# Side chains at a minibinder interface with a PTS EIIB domain

The surface this binder covers is a helix with exposed hydrophobic side chains, bordered by loops that carry polar and charged groups. It belongs to a PTS EIIB type-4 domain-containing protein from Lacticaseibacillus, and the binder is a helical miniprotein of 73 residues. Every structure and binding outcome described here is computed rather than measured.

Target sequence: MAIKFARVDERLVHGQIMTSWIKQYPVSHILIIDDALAADEFTSSVLAMSAPADITIDIQPVAKAAEMLQDDSQPDFFVLFKTPVAAAALVKAGAALPSLNIGNMGSAPDRTPLTRRVFANQTERAAMHELQQLGTDVYLQMLPSDRRVAYQQEVRA

Starting binder sequence: NDYYLEGLSDEELLELPKEAGHKFLETDDKEERRRLKREVIRYFNHNIKRRGGKDAVPLRDILDEAFERKENQ

Predicted structure:
């Protein structure tokens, strides 16, 4: 088992951006890690039905995902989170996460810009900082063709 | 007319888009795919309404993309 790619994208598998990332990191399994989604049968069924050809979408709570990511019998994963908070929880639950791509987190009333296209609130920023303290390489990159930018606790204009 | 859907249990209403979606993915006939797509969207919308809210994720956009991927195969 290896994590081929790990990304925060609040739209999950939606859009041409995700198609581009799946092409860059080909897998047979996408693992979506989210406690609320894992408990939501309707949303989970829509997500599973939306899987690209030859890919299985697996939706799991953090605790179960942490066990799966320490199990060498598991397939390689393309890992998705809706928020960096879930990624921090995963690492605290004992899974290794060498790097995390911060992709899509849109504008919201409680969020402020990290870049022109990516926004975060204080809870999300604290989670990204905590991930760095735990050894995760946290970086911003919306598209595979974009330059990778290391996360900084304060984005300088 | 969607009033018959209002009388379904949550479990019954949840199963309808799954069944129609499965048939949509398996069918090669264009007219039947269009009909099934409309049914999936109808059942999806009723489930969203029953849940009182929309938005853990952009589910409708995700659903529309799944339709497009199948239609372009």
């Amino acid at each position: 088992m290896a994590i081929k790619f790990a990304r925060v994208d609040e739209r999950l598998v939606h859009g041409q951006i995700m198609t581009s990332w799946i092409k860059q990191y080909p897998v047979s399994h996408i693992l979506i890690i989210d406690d609320a989604l894992a408990a939501d049968e309707f949303t989970s069924s829509v997500l599973a039905m939306s899987a690209p050809a030859d890919i299985t979408i697996d939706i799991q709570p953090v605790a179960k995902a942490a066990e799966m990511l320490q199990d060498d019998s598991q397939p390689d994963f393309f890992v998705l989170f809706k928020t960096p908070v879930a990624a921090a929880a995963l690492v605290k639950a004992g899974a290794a996460l060498p790097s995390l791509n911060i992709g899509n987190m849109g504008s919201a009333p409680d969020r402020t810009p990290l870049t022109r296209r990516v926004f975060a609130n204080q809870t999300e920023r604290a989670a990204m900082h905590e991930l760095q303290q735990l050894g995760t390489d946290v970086y911003l990159q919306m598209l595979p063709s974009d330059r990778r930018v290391a996360y900084q606790q304060e984005v300088r204009a | 007319n969607d009033y018959y859907l209002e009388g379904l249990s949550d479990e019954e209403l949840l199963e309808l888009p799954k069944e129609a979606g499965h048939k949509f993915l398996e069918t090669d006939d264009k007219e039947e795919r269009r009909r099934l797509k409309r049914e999936v969207i109808r059942y999806f919308n009723h489930n969203i309404k029953r849940r009182g809210g929309k938005d853990a994720v952009p589910l409708r956009d995700i659903l529309d993309e799944a339709f497009e991927r199948k239609e372009n195969q």

The target helix presents Glu41, Phe42, Thr43, Ser45, Val46, Leu47, Met49 and Ser50. Asp40 lies just before it and Ala51 and Pro52 just after, while a separate loop supplies Arg11, Leu12, His14 and Gly15. The binder meets this surface with its second, third and fourth helices. Each variant is made from, and compared with, the incumbent: the best design so far, initially the starting sequence.

## E65G

True or false: E65G would boost the binder's predicted affinity for the target. False; predicted affinity goes down.

Glu65, on binder helix 4, rests against target His14 and hydrogen-bonds to both that residue and the backbone of Gly15. Glycine has no side chain to do this and tends to loosen helices. Either effect could explain why the variant cannot be placed reliably on the target.

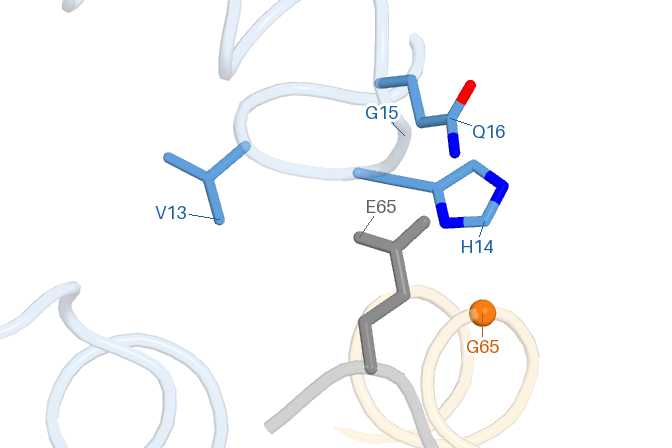
E65G is overlaid on the incumbent's pose near target His14 and Gly15, with the old side chain gray, the new residue orange and the target's residues blue. These views use one predicted model apiece and draw its polar contacts as dashes; the text goes by what most predictions agree on, which may be fewer bonds.

## V57N

Does the V57N variant enhance binding to the target? No, it greatly reduces predicted binding.

Val57, on binder helix 4, lies against target Leu12 and Lys82. With asparagine, no dependable binding arrangement emerges. A polar amide is probably a poor partner for leucine and the hydrocarbon stem of lysine.

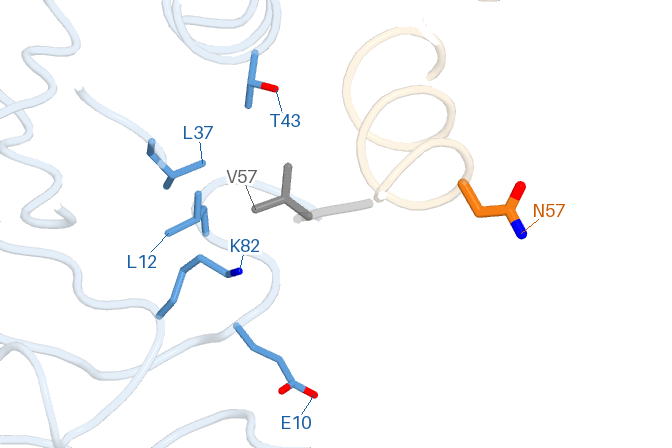
V57N is laid onto the incumbent's pose beside target Leu12 and Lys82.

## A66F

How does A66F affect binding? Modelled binding is severely impaired.

The methyl group of Ala66, on binder helix 4, fits against target Ser50. The phenylalanine variant has no well-defined position on the target, which suggests that the two proteins approach too closely here to admit a ring.

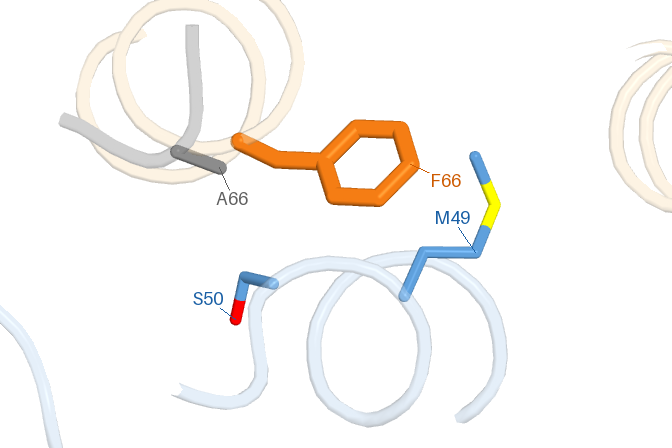
A66F is shown with target Met49 and Ser50.

## R69E

Does R69E reduce the binder's affinity for the target? Yes, it sharply reduces the computed affinity.

Arg69, on binder helix 4, donates a hydrogen bond to the backbone of target Ser50. Glutamate is shorter, oppositely charged and unable to donate that bond. This may be why the variant's placement becomes uncertain.

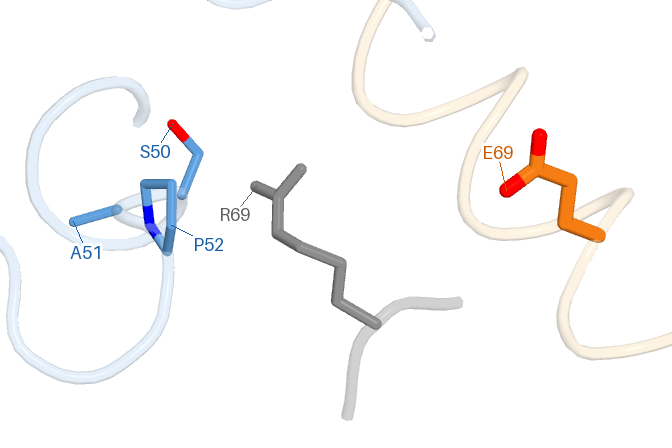
R69E is superimposed on the incumbent's pose near target Ser50, Ala51 and Pro52.

## E65P

Does E65P lower affinity for the target? Yes, predicted affinity falls steeply.

Proline cannot reproduce the hydrogen bonds from binder Glu65 to target His14 and Gly15, and the model yields no trustworthy complex. It may also distort helix 4, which would fit a larger penalty than glycine incurs.

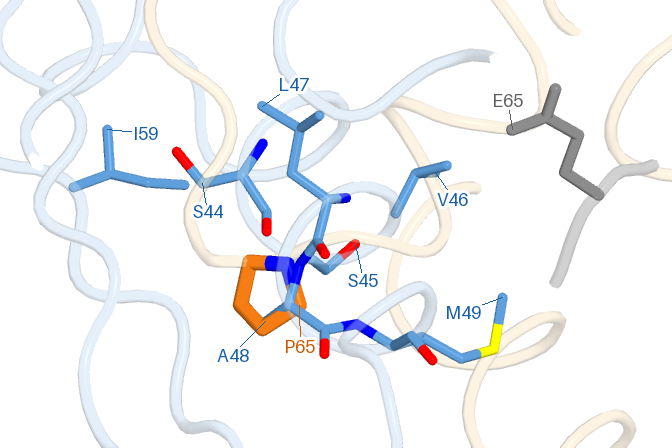
E65P is overlaid on the incumbent's pose, with target residues including Ser45, Val46, Leu47 and Met49.

## L59Y

True or false: L59Y would raise the binder's expected affinity. False; expected affinity goes down a long way.

Leu59, on binder helix 4, nestles among target Phe42, Thr43 and Val46. Tyrosine leaves the binding geometry unresolved. Its long, rigid ring and polar hydroxyl probably fit poorly in a largely nonpolar space that suits leucine.

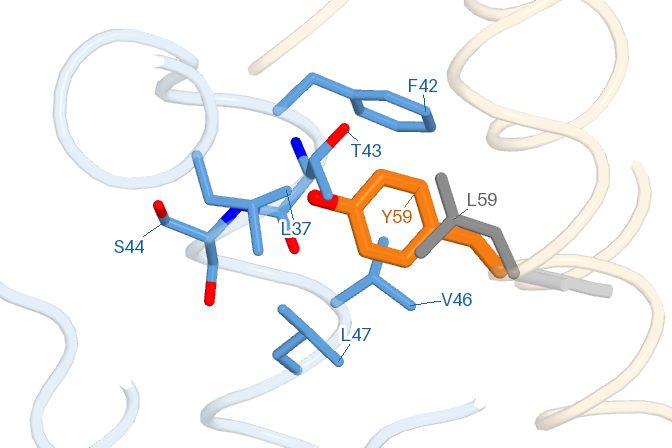
L59Y is laid onto the incumbent's pose among target Phe42, Thr43, Val46 and Leu47.

## R51V

Does the R51V variant strengthen binding? No, binding is predicted to be much weaker.

Arg51, on binder helix 3, forms a salt bridge with target Asp40, lies against Phe42 and hydrogen-bonds to Thr43. Valine is short and uncharged, so it probably gives up the polar interactions along with much of the packing. No reliable complex is obtained.

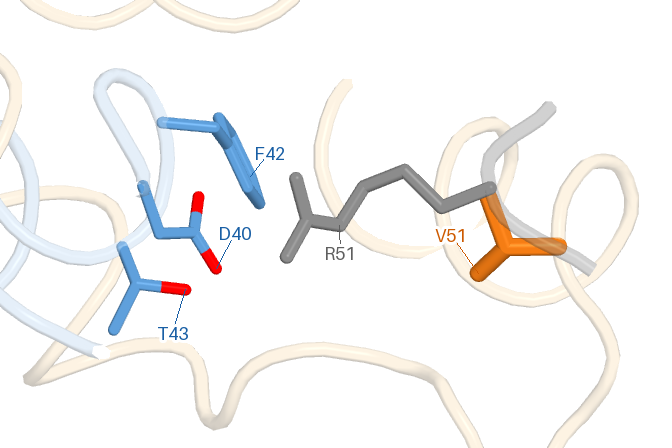
R51V is superimposed on the incumbent's pose beside target Asp40, Phe42 and Thr43.

## E65Y

What is the binding outcome of E65Y? Predicted binding is badly impaired.

Tyrosine can form hydrogen bonds, but it differs from binder Glu65 in shape and charge, and the variant finds no convincing position. Together with the glycine and proline results, this suggests that the target loop at His14 and Gly15 favors the reach and bonding geometry of glutamate.

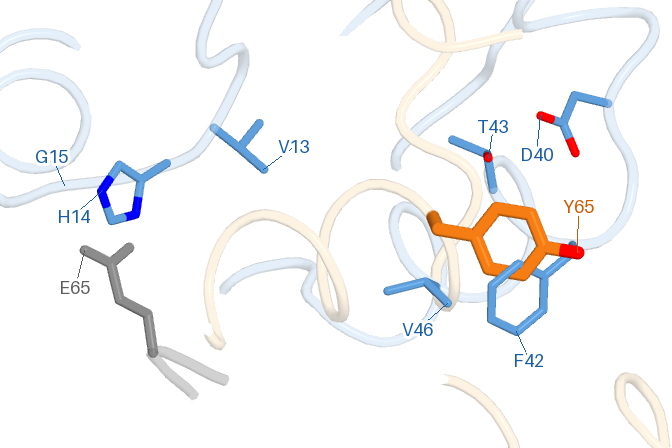
E65Y is overlaid on the incumbent's pose, with target residues including His14, Gly15 and Phe42.

## R69Y

Does R69Y reduce the binder's affinity? Yes, it greatly reduces the modelled affinity.

The hydrogen bond from binder Arg69 to the backbone of target Ser50 comes from the tip of a long, flexible side chain. A rigid tyrosine may be unable to bring its hydroxyl to the same spot, although the variant's placement is too uncertain to show this.

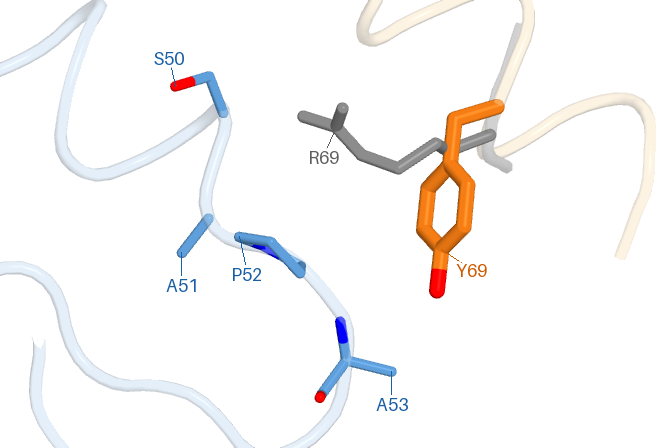
R69Y is laid onto the incumbent's pose near target Ser50, Ala51, Pro52 and Ala53.

## G21M

Does G21M lower affinity for the target? No, predicted affinity increases.

Gly21, on binder helix 2, only grazes target Met49, whereas methionine reaches across and packs against it. The flexible, nonpolar side chain plausibly fills a gap, and replacing glycine may also steady the helix. G21M is carried forward in the new incumbent.

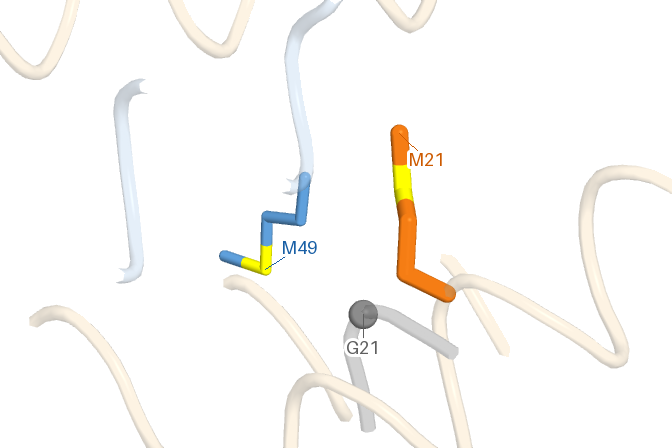
G21M is shown beside target Met49.

## A66L

True or false: A66L would boost the binder's computed affinity. False; computed affinity drops sharply.

Leucine suits helices well, yet putting it in place of binder Ala66, against target Ser50, leaves no credible bound arrangement. With both leucine and phenylalanine faring so poorly, lack of room is the likeliest explanation.

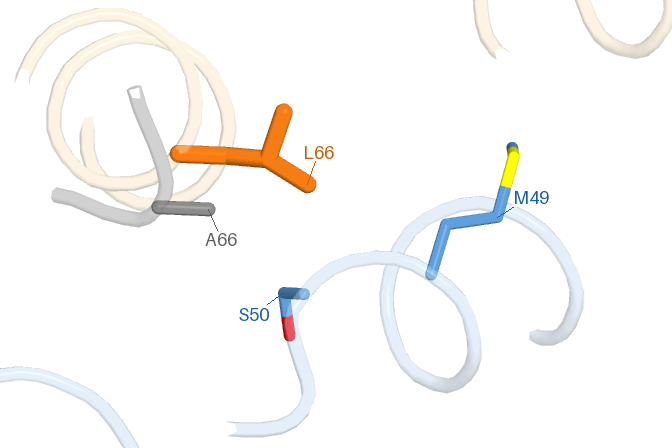
A66L is shown with target Met49 and Ser50.

## M21Y

Does the M21Y variant enhance binding? No, it reduces predicted binding.

Like Met21, binder Tyr21 lies against target Met49, and it adds a hydrogen bond to that residue's backbone. However, binder Lys18 loses its contact with target Ser45. The stiffer ring may shift helix 2 enough to outweigh the new bond, and methionine stays.

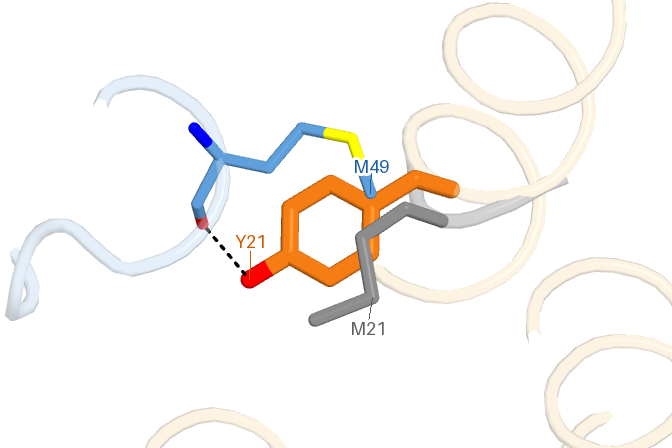
M21Y is shown next to target Met49.

## R69Y in the G21M background

How does R69Y affect binding with Met21 present? Modelled binding is impaired.

In this incumbent, binder Arg69 touches target Pro52 as well as bonding to the Ser50 backbone. Tyrosine keeps only the Pro52 contact. Binder Pro58, Asp61 and Ile62 also lose their packing against target His14, suggesting that a change at position 69 can unsettle much of helix 4.

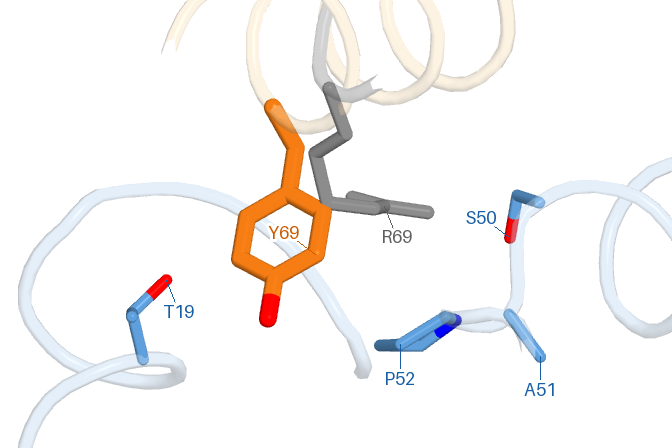
R69Y is shown with target Thr19, Ser50, Ala51 and Pro52.

## E65G in the G21M background

Does E65G reduce this incumbent's affinity? Yes, it reduces the expected affinity by a wide margin.

Glycine again removes the binder side chain that bonds to target His14 and Gly15, and again the complex is poorly defined. The added packing at binder Met21 apparently cannot make up for that loss.

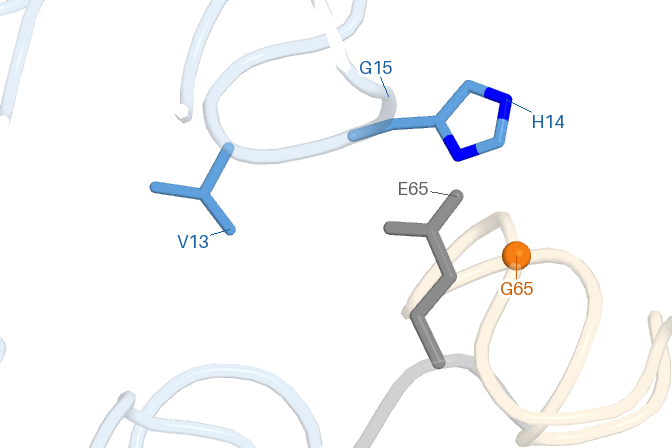
E65G is superimposed on the incumbent's pose near target Val13, His14 and Gly15.

## P58Y

Does P58Y lower the binder's affinity? No, predicted affinity increases greatly.

Pro58, on binder helix 4, touches target Arg11 and His14. Tyrosine keeps both contacts and adds a hydrogen bond to the Arg11 backbone, which probably secures the helix against the loop. Removing proline may also alter the local backbone.

The gain comes despite two apparent costs: binder Val57 no longer meets target Leu12 and Lys82, and binder Asp55 comes close to the like-charged target Asp40. The incumbent becomes G21M/P58Y.

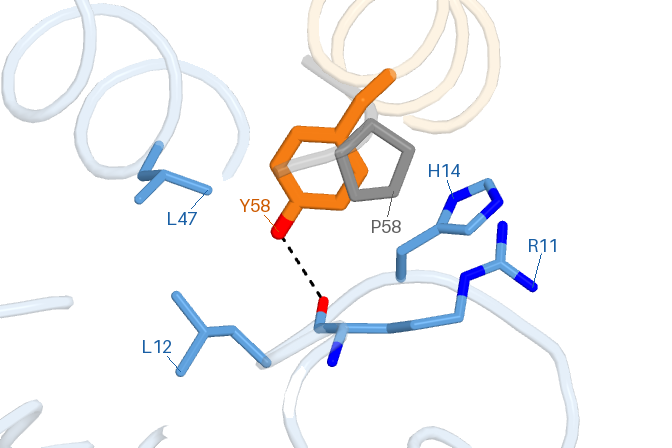
P58Y is shown among target Arg11, Leu12, His14 and Leu47.

## R69L

True or false: R69L would raise the binder's predicted affinity. False; predicted affinity goes down.

Leucine preserves the contact with target Pro52, and binder Ile62 gains one with target Val46, but the hydrogen bond to the Ser50 backbone disappears. The glutamate, tyrosine and leucine results all suggest that this bond is an important part of what binder Arg69 contributes.

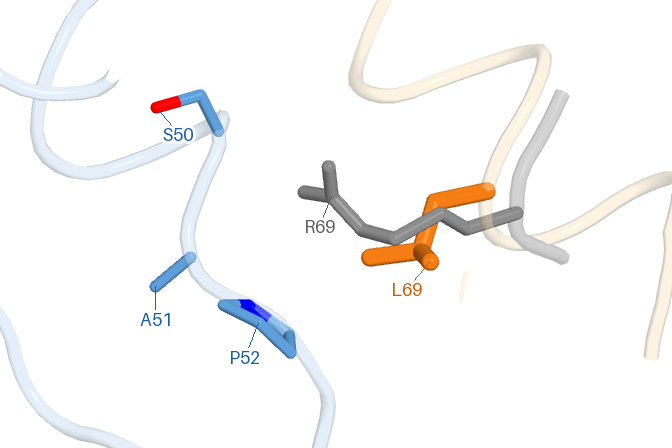
R69L is shown near target Ser50, Ala51 and Pro52.

## F44M

Does the F44M variant strengthen binding? No, it weakens modelled binding.

Phe44, on binder helix 3, sits against target Phe42 and Val46. Methionine touches both and also reaches Met49, while binder Leu63 gains a contact with target Val46. However, binder Arg51 loses its salt bridge to target Asp40 and its hydrogen bond to Thr43, and binder Leu14 parts from target Glu41. The aromatic ring may maintain the spacing that these interactions need, and Phe44 is retained.

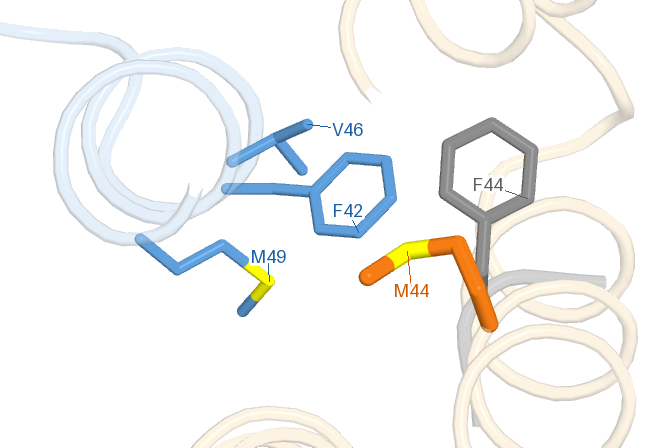
F44M is shown with target Phe42, Val46 and Met49.

## P17W

What is the binding outcome of P17W? Predicted binding is improved.

Pro17, on binder helix 2, contacts only Met49 of the target. Tryptophan spreads across Phe42, Ser45, Val46 and Met49. Its broad ring probably buries more of the hydrophobic face, and the binder helix may benefit from losing a proline. The mutation is kept.

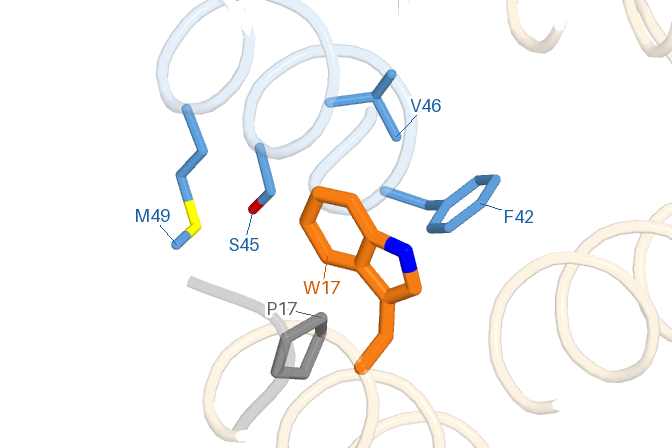
P17W is shown against target Phe42, Ser45, Val46 and Met49.

## P17W/G21M/P58Y

The best design overall is P17W/G21M/P58Y. It is predicted to bind far better than the starting design, and its interface is modelled with confidence.

Final binder sequence: NDYYLEGLSDEELLELWKEAMHKFLETDDKEERRRLKREVIRYFNHNIKRRGGKDAVYLRDILDEAFERKENQ

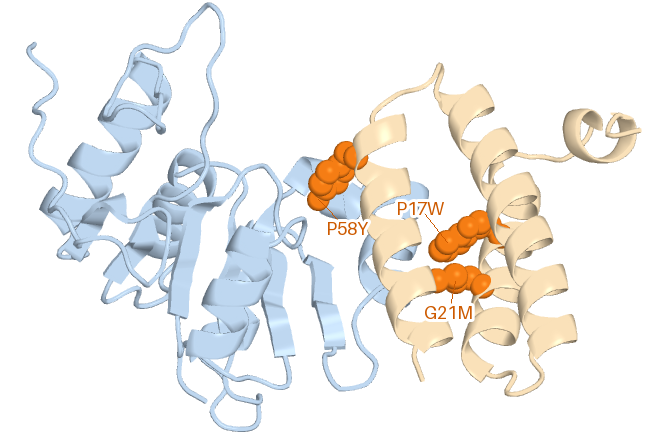
The whole P17W/G21M/P58Y complex is shown with the target pale blue, the binder pale orange and the side chains that differ from the start as orange spheres.

## What this target wants from a binder

The predictions favor close-fitting hydrophobic cover for target Phe42, Val46 and Met49. On the binder, that means a broad tryptophan at 17, a flexible methionine at 21, phenylalanine at 44 and leucine at 59. Binder Leu14, Lys18, Asn47, Ile48, Asp61 and Ile62 also line the interface, although no variant tests them.

Around that center, the predictions favor well-placed polar groups. Binder Arg51 pairs with target Asp40 and Thr43 at one end of the target helix, and binder Arg69 bonds to the target Ser50 backbone at the other. At the neighboring loop, binder Tyr58 combines ring packing with a hydrogen bond to the backbone of target Arg11, while binder Glu65 bonds to target His14.

The predictions disfavor bulk at binder position 66, where alanine fits, as well as tyrosine at 21 or 59, methionine at 44 and every tested replacement of Arg51, Glu65 or Arg69. Asparagine at 57 is also costly, at least in the starting design. Larger side chains are favored where they extend an existing contact while the polar bonds of Arg51, Glu65 and Arg69 still hold the edges, so each new contact should be weighed against what is lost elsewhere.